# Substitutions in a nanobody against a LysR substrate binding domain protein

The target is a LysR substrate binding domain protein from Mycolicibacterium.

Target sequence: MMRYVPVASPGFVARHLPDGFTARAAAAAPSLAWNRADGLQDMLVRKAFRRNISRPVHYVPTADGFGAAVHAGLGWGMFPADLAADTLADGSFVRISDIHLDVPLYWQCWKLDSPLLDRLTEAVLAARGRTTE

Starting nanobody, numbered sequentially rather than by an antibody scheme: QVQLQESGGGLVQAGGSLRLSCAASGSISDFNLHGWYRQAPGKQREFVAISLKRYTEYAGSVKGRFTISRDNAKNTVYLQMNSLEPEDTAVYYCNVFMNGKHYWGQGTQVTVSA

Co-folded model of the target and the binder:
């Protein structure tokens, strides 16, 4: 299982979440998704608010691009908790909710269309051993 | 329990300086997103400055004139406001963003006379 947490830049919070991460904010604030098959942002919103909420989406199908888009304040996104640990610790990213998603690791691989991210995912799994947490 | 108390507001002439303080209580730390917002009469509350750990960001209208900082020993966040202009007149609010929610102080009035 891989844990995903919702993150954004501090600047994104100031501009797009002035009243917090509410259902109204989720409808207006841009989200980032890997591709059209990436449903993690929809799942988080459904878990938080118990209904589907349509919202602006930017698609960013690379690991470097996705992180850069969050950092630049283009949207909030779902990040593996372990990969976000350094950015949360140094303040580059902020958790926008205490809700998380636990996702089977093989589901993450099928949503990725990039060989580079596949290799990164495999390296993270091999180095961490986190499937037994 | 989150509690925020602003101080340091007042009347100052254009070109002058003020330093606002925000004392935080309870479980608030430098791991939380701190900020300053302001609201002028008849306007919506607007972002001024934010800080989280070493990260800072400023509204374009105050960049280069205002500085946000933190004293961890006192659990206090500051806003140093230099080269003040009449357009900076507003109620200034201290803020913490935690787990998707904003927490606000009661505000301190800053008035800049021409």
């Amino acid at each position: 299982m891989m844990r995903y947490v919702p993150v954004a830049s501090p600047g994104f919070v100031a501009r797009h979440l002035p009243d917090g991460f509410t259902a109204r904010a989720a409808a207006a604030a841009p989200s980032l998704a890997w591709n059209r098959a990436d449903g993690l942002q929809d799942m988080l919103v459904r878990k938080a608010f118990r209904r589907n909420i349509s919202r602006p989406v930017h698609y960013v199908p690379t690991a470097d691009g996705f992180g850069a888009a969050v950092h630049a304040g283009l949207g909030w996104g779902m990040f593996p908790a372990d990969l976000a640990a350094d950015t949360l610790a140094d303040g580059s990213f902020v958790r926008i909710s205490d809700i998380h998603l636990d996702v089977p690791l093989y589901w993450q691989c099928w949503k990725l269309d990039s060989p580079l991210l596949d290799r990164l995912t495999e390296a993270v799994l091999a180095a961490r051993g986190r499937t037994t947490e | 329990q989150v509690q925020l108390q602003e101080s340091g507001g007042g009347l100052v002439q254009a070109g002058g300086s003020l330093r606002l303080s925000c004392a935080a209580s309870g479980s608030i730390s430098d791991f939380n997103l701190h900020g300053w917002y302001r609201q002028a009469p008849g306007k919506q509350r607007e972002f001024v400055a934010i800080s989280l750990k070493r990260y800072t960001e400023y509204a374009g209208s105050v960049k280069g004139r205002f500085t946000i900082s933190r004293d961890n020993a006192k659990n206090t966040v500051y806003l140093q406001m230099n080269s003040l202009e009449p357009e900076d007149t507003a109620v200034y609010y201290c803020n913490v963003f935690m787990n998707g929610k904003h927490y606000w102080g009661q505000g301190t009035q800053v008035t800049v006379s021409a």

All structures and binding outcomes described here are computed predictions, and none has been measured.

## Aspartate in place of Leu33, proline in place of Glu57, aspartate in place of Gly100

The binder's Leu33 (CDR1) rests on target Pro10 and Val13, its Glu57 (CDR2) forms a salt bridge with target Arg15, and its Gly100 (CDR3) makes backbone hydrogen bonds with target Phe21 and Ile96. Adding these substitutions should make binding far weaker. No reliable complex emerges. Burying a charge or losing the salt bridge could be responsible, and the starting nanobody remains the working design.

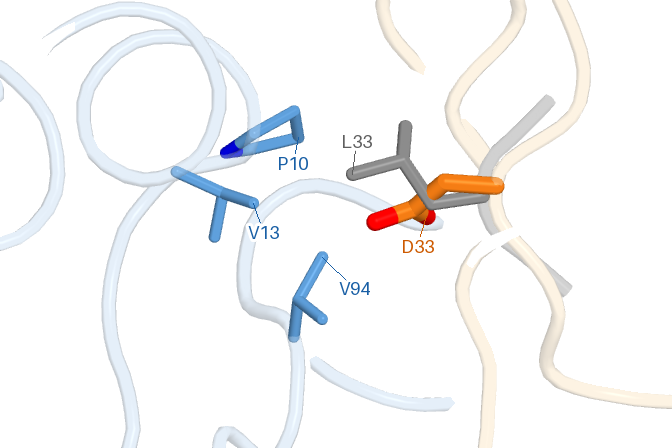
Aspartate (orange) in place of Leu33 (gray), with target Pro10, Val13 and Val94 (blue). Only one of the repeated predictions is pictured each time, with dashes for its possible hydrogen bonds; the text follows the consensus of the predictions, so the two can differ.

## Leucine in place of Lys53

Consider the binder's Lys53 (CDR2), which lies against target Asp90. Leucine here is predicted to hurt binding severely and is dropped. The binder has no well-defined placement, perhaps because this acidic spot prefers a positive neighbor to a hydrocarbon.

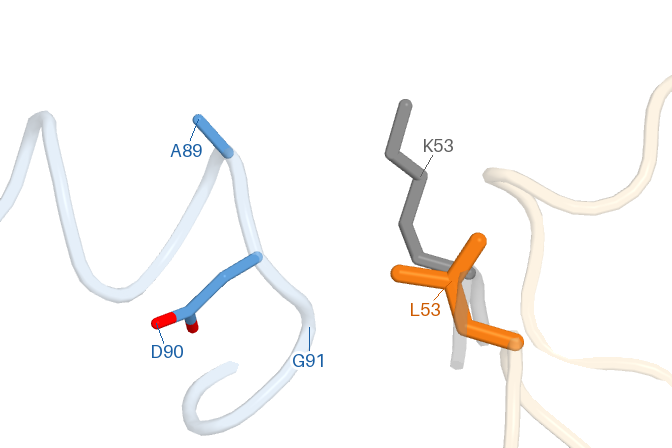
Leucine in place of Lys53, with target Ala89, Asp90 and Gly91.

## Isoleucine in place of Arg54, threonine in place of Asn99

This round examines binder Arg54 (CDR2), which grazes target Asp90, and binder Asn99 (CDR3), which contacts target Asp98. Predicted binding is greatly diminished, and the pair is discarded. Without a dependable bound structure, the cause is unresolved.

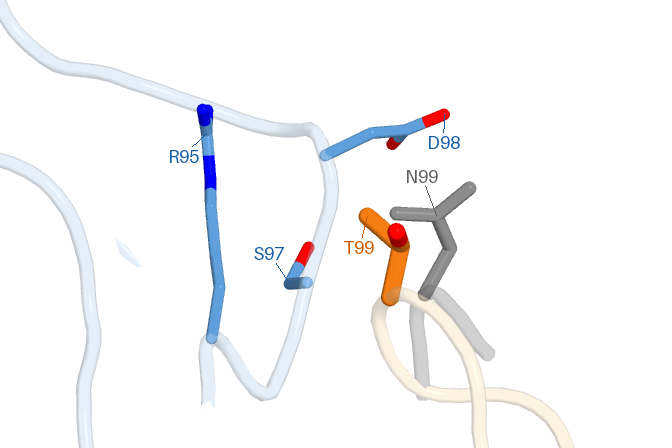
Threonine in place of Asn99, with target Arg95, Ser97 and Asp98.

## Arginine in place of Tyr55, phenylalanine in place of His102

Binder Tyr55 (CDR2) sits on target Pro10. Binder His102 (CDR3) hydrogen-bonds to the target's Leu17 backbone and contacts its Pro18 and Asp19. The variant will presumably bind far more weakly than the working design, which stands. Its docking is uncertain. Phenylalanine cannot supply histidine's hydrogen bond, although the new charge at 55 may also matter.

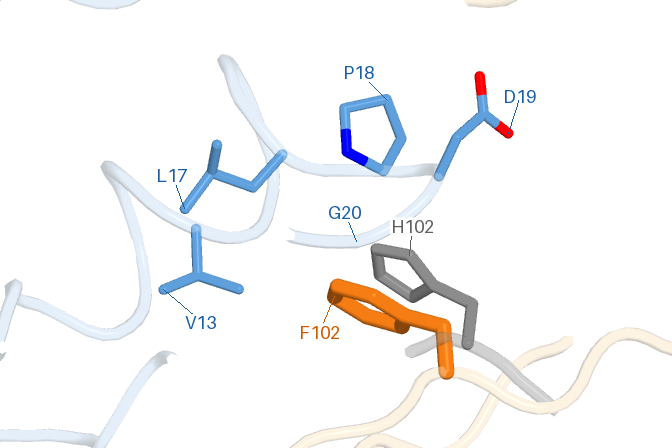
Phenylalanine in place of His102, with target Leu17, Pro18 and Asp19.

## Valine in place of Asn99, phenylalanine in place of Gly100

In CDR3, Asn99 meets target Asp98, while Gly100 pairs with the target backbone at Phe21 and Ile96. Introducing both substitutions should weaken binding sharply, so neither is kept. No convincing complex results, possibly because the branched and aromatic side chains crowd the loop.

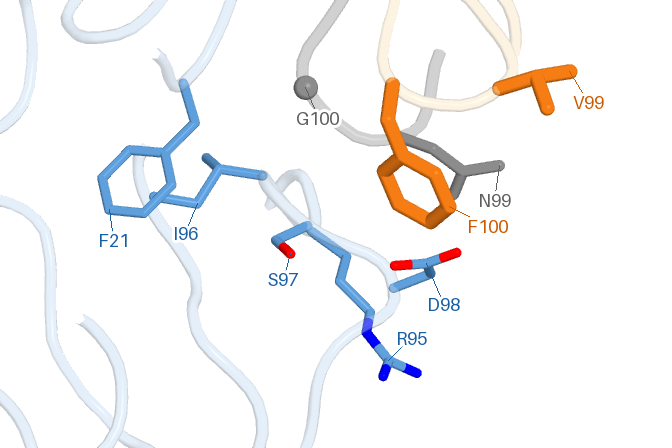
Valine and phenylalanine in place of Asn99 and Gly100, with target Phe21, Ile96 and Asp98.

## Proline in place of Leu33, valine in place of Phe97, serine in place of Gly100

Binder Phe97 (CDR3) covers target Val13, Val94 and Ile96, while binder Leu33 and Gly100 make the contacts already described. The combination is predicted to hurt binding badly and is set aside. The binding mode is undefined. Reduced nonpolar coverage of target Val13 is one possible cause, and backbone strain from proline another.

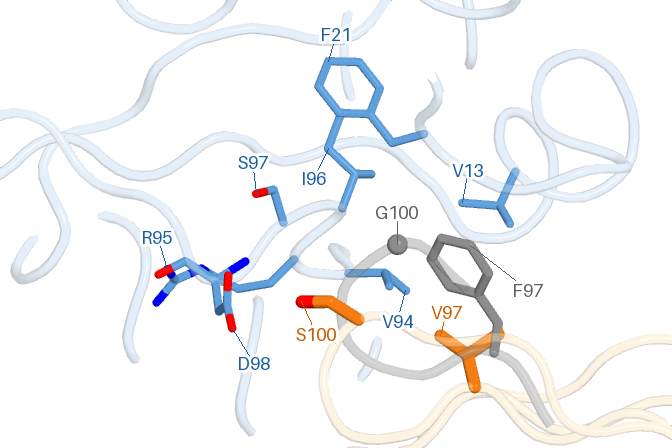
Valine and serine in place of Phe97 and Gly100, with target Val13, Phe21, Val94 and Ile96.

## Alanine in place of Leu52

Here binder Leu52 (CDR2), which touches target Gly91, is shortened. Predicted binding is enhanced, and the variant becomes the working design. Alanine keeps that contact, and binder Arg54 now settles against target Asp90 with a backbone-to-backbone hydrogen bond. Removing leucine may let the loop seat more closely.

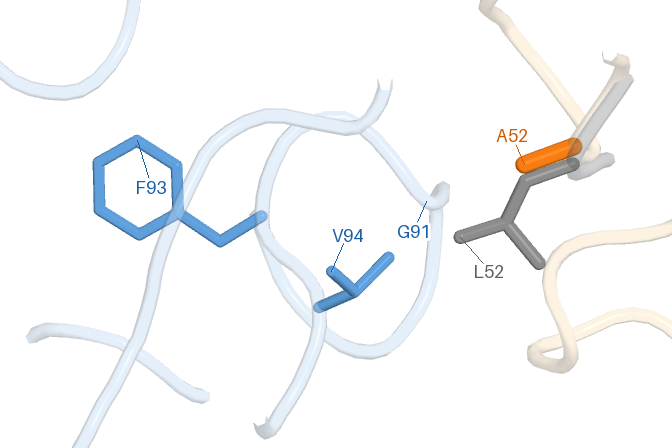
Alanine in place of Leu52, with target Gly91, Phe93 and Val94.

## Lysine in place of Phe97, valine in place of Gly100

Binder Phe97 now contacts target Val13 and Ile96, and binder Gly100 retains its backbone bonds. This variant is expected to bind more strongly than the working design and replaces it.

Lysine hydrogen-bonds to the backbone of target Arg95, and valine lies along target Ile96, Ser97 and Asp98. Framework Tyr37 gains contact with target Ala14 and Pro18, hydrogen-bonding to the former's backbone. Together these gains apparently outweigh the binder's loss of backbone bonds at Gly100 and Arg54 and of its Asn99 contact.

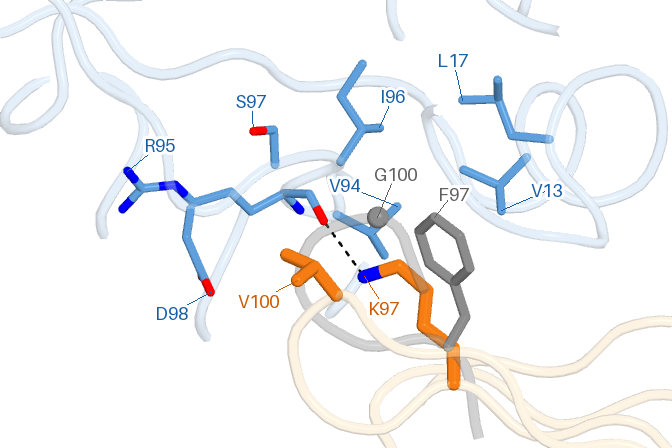
Lysine and valine in place of Phe97 and Gly100, with target Arg95, Ile96, Ser97 and Asp98.

## Lysine in place of Leu33, proline in place of Ala52, lysine in place of Tyr55

Binder Leu33 contacts target Pro10, Val13 and Val94. In CDR2, Ala52 meets target Pro10 and Gly91, and Tyr55 only brushes the latter. Adding these substitutions should make binding much weaker, and they are rejected. No trustworthy arrangement is found. Charges near the nonpolar patch, or a stiffened CDR2, could explain this.

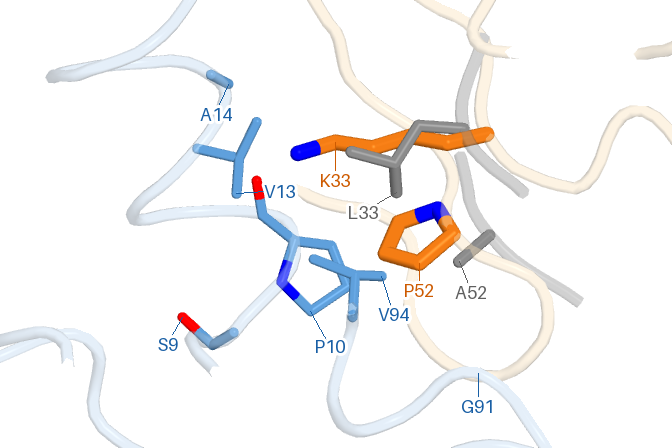
Lysine and proline in place of Leu33 and Ala52, with target Pro10, Val13, Gly91 and Val94.

## Valine in place of Ile50, tyrosine in place of Glu57

Consider two CDR2 residues: Ile50, against target Ala14, and Glu57, paired with target Arg15. The substitutions leave predicted binding about the same and are not adopted. Valine still reaches target Ala14, tyrosine lies on target Pro10 and Gly11, and binder Tyr55 gains contact with target Asp90. The added packing may offset the lost salt bridge.

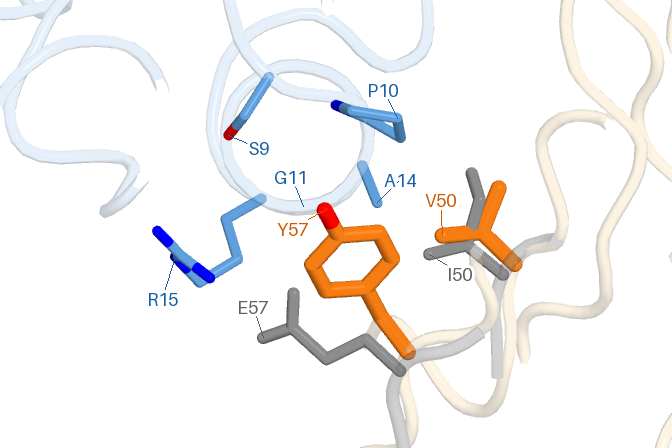
Valine and tyrosine in place of Ile50 and Glu57, with target Pro10, Gly11, Ala14 and Arg15.

## Methionine in place of His34, lysine in place of Arg54, isoleucine in place of Tyr55

This round examines binder His34 (CDR1), which has no persistent target contact, and binder Arg54 and Tyr55, which skim target Asp90 and Gly91, respectively. Modelled binding is enhanced, and all three substitutions are carried forward.

Lysine forms a salt bridge with target Asp90 and isoleucine rests on target Pro10, while methionine remains unengaged. Binder Lys97 and Val100 pick up target Val13 and Arg95, respectively, and binder Ala52 leaves target Gly91. A better CDR2 fit is plausible, but no single substitution can be credited.

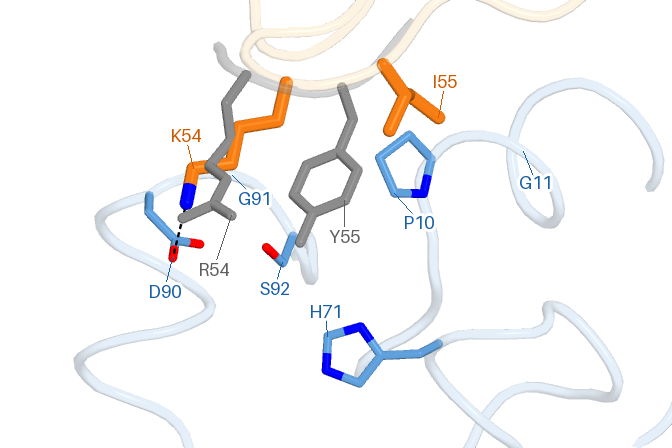
Lysine and isoleucine in place of Arg54 and Tyr55, with target Pro10, Asp90 and Gly91.

## Glycine in place of Glu57

Binder Glu57 still pairs with target Arg15. The glycine variant will presumably bind far more weakly than the working design and is dropped. Glycine holds no lasting contact, and the bridge from binder Lys54 to target Asp90 also disappears. Unlike tyrosine, glycine probably offers nothing in return for the lost charge pair, and it may loosen the loop.

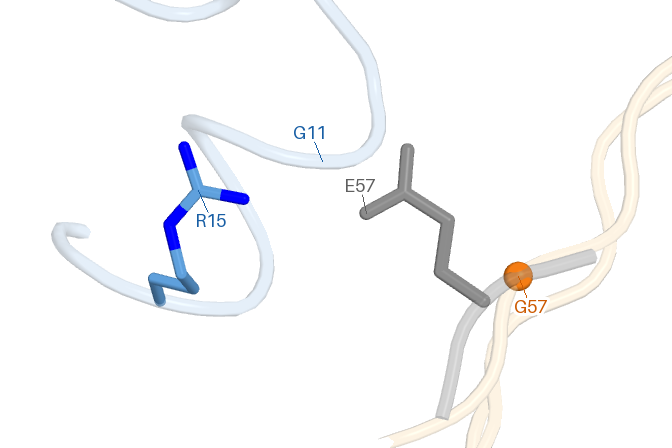
Glycine in place of Glu57, with target Gly11 and Arg15.

## Glutamate in place of Lys97

Binder Lys97 touches target Val13 and hydrogen-bonds to the backbone of target Arg95. Reversing its charge should make little difference to binding, so lysine stays. Glutamate merely grazes target Val94, and binder Lys54 loses its salt bridge. Neither lysine's interaction therefore seems essential.

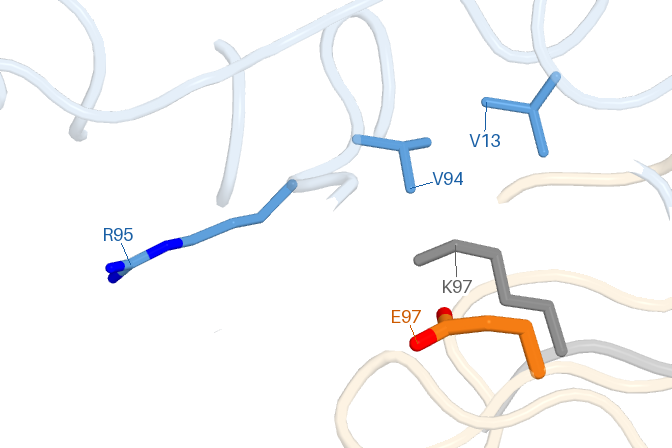
Glutamate in place of Lys97, with target Val13, Val94 and Arg95.

## Glutamate in place of Leu33

Consider binder Leu33 alone, seated on target Pro10 and Val13. Glutamate is predicted to hurt binding greatly and is discarded. No credible complex is obtained, probably because a carboxylate would shed water against this nonpolar helical surface without finding a polar partner.

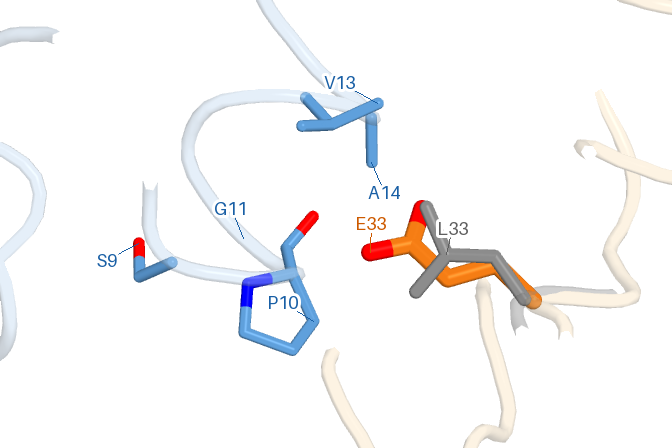
Glutamate in place of Leu33, with target Pro10, Val13 and Ala14.

## Leucine in place of Phe31, isoleucine in place of Ala52

Examined here are binder Phe31 (CDR1), which lacks a stable target contact, and binder Ala52, which touches target Pro10. Computed binding is enhanced, and both substitutions are kept.

Leucine lightly brushes target Leu88, Ala89 and Gly91, isoleucine spans target Pro10 and Gly91, and binder Ile55 reaches target Ser92. Binder Lys53 loses a hydrogen bond to the backbone of target Ala89, and binder Lys54 parts from target Asp90. Improved packing may compensate. Since alanine earlier outperforms leucine at 52, shape may matter more than size there, although the change at 31 could also contribute.

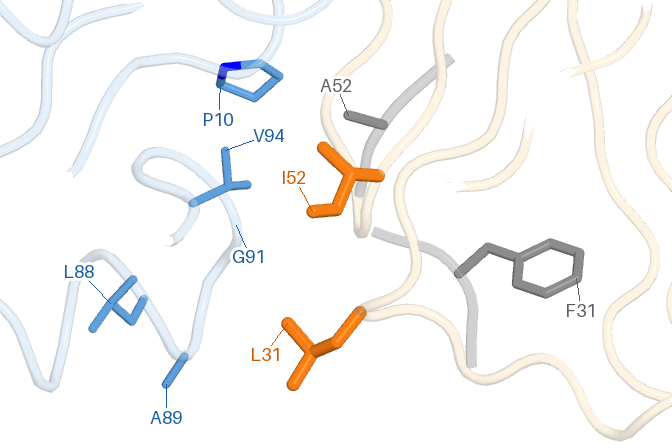
Leucine and isoleucine in place of Phe31 and Ala52, with target Pro10, Leu88, Ala89 and Gly91.

## The resulting design

The best design overall carries Leu31, Met34, Ile52, Lys54, Ile55, Lys97 and Val100. It is predicted to bind far better than the starting nanobody, through a confidently modelled interface.

Final sequence: QVQLQESGGGLVQAGGSLRLSCAASGSISDLNLMGWYRQAPGKQREFVAISIKKITEYAGSVKGRFTISRDNAKNTVYLQMNSLEPEDTAVYYCNVKMNVKHYWGQGTQVTVSA

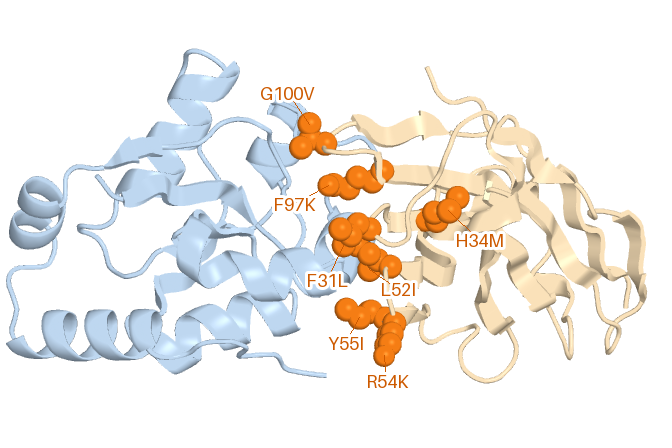
The final complex, with the target pale blue, the binder pale orange and side chains that differ from the start as orange spheres.

## What the predictions favor

The predictions favor nonpolar cover for the target helix bearing Pro10, Val13 and Ala14, supplied by binder Leu33, Ile50 and Ile52 with framework Tyr37 and Phe47. Around it, they favor binder Lys53 beside target Asp90 and binder Glu57 opposite target Arg15, although tyrosine at 57 is tolerated alongside valine at 50.

Along the target's Arg95 to Asp98 loop, the favored binder has compact, hydrophobic Val100, while position 97 accepts either charge. The target's Leu17 to Gly20 loop receives hydrogen bonds from binder Asn95, His102 and Trp104 and a salt bridge from binder Arg45, none of which is tested alone.

The clearest things to avoid in the binder are an acidic side chain at 33, leucine for the positive charge at 53, and glycine at 57. Proline at 33, 52 or 57 and phenylalanine at 100 or 102 are also suspect, but their predicted losses come only in combination with other substitutions.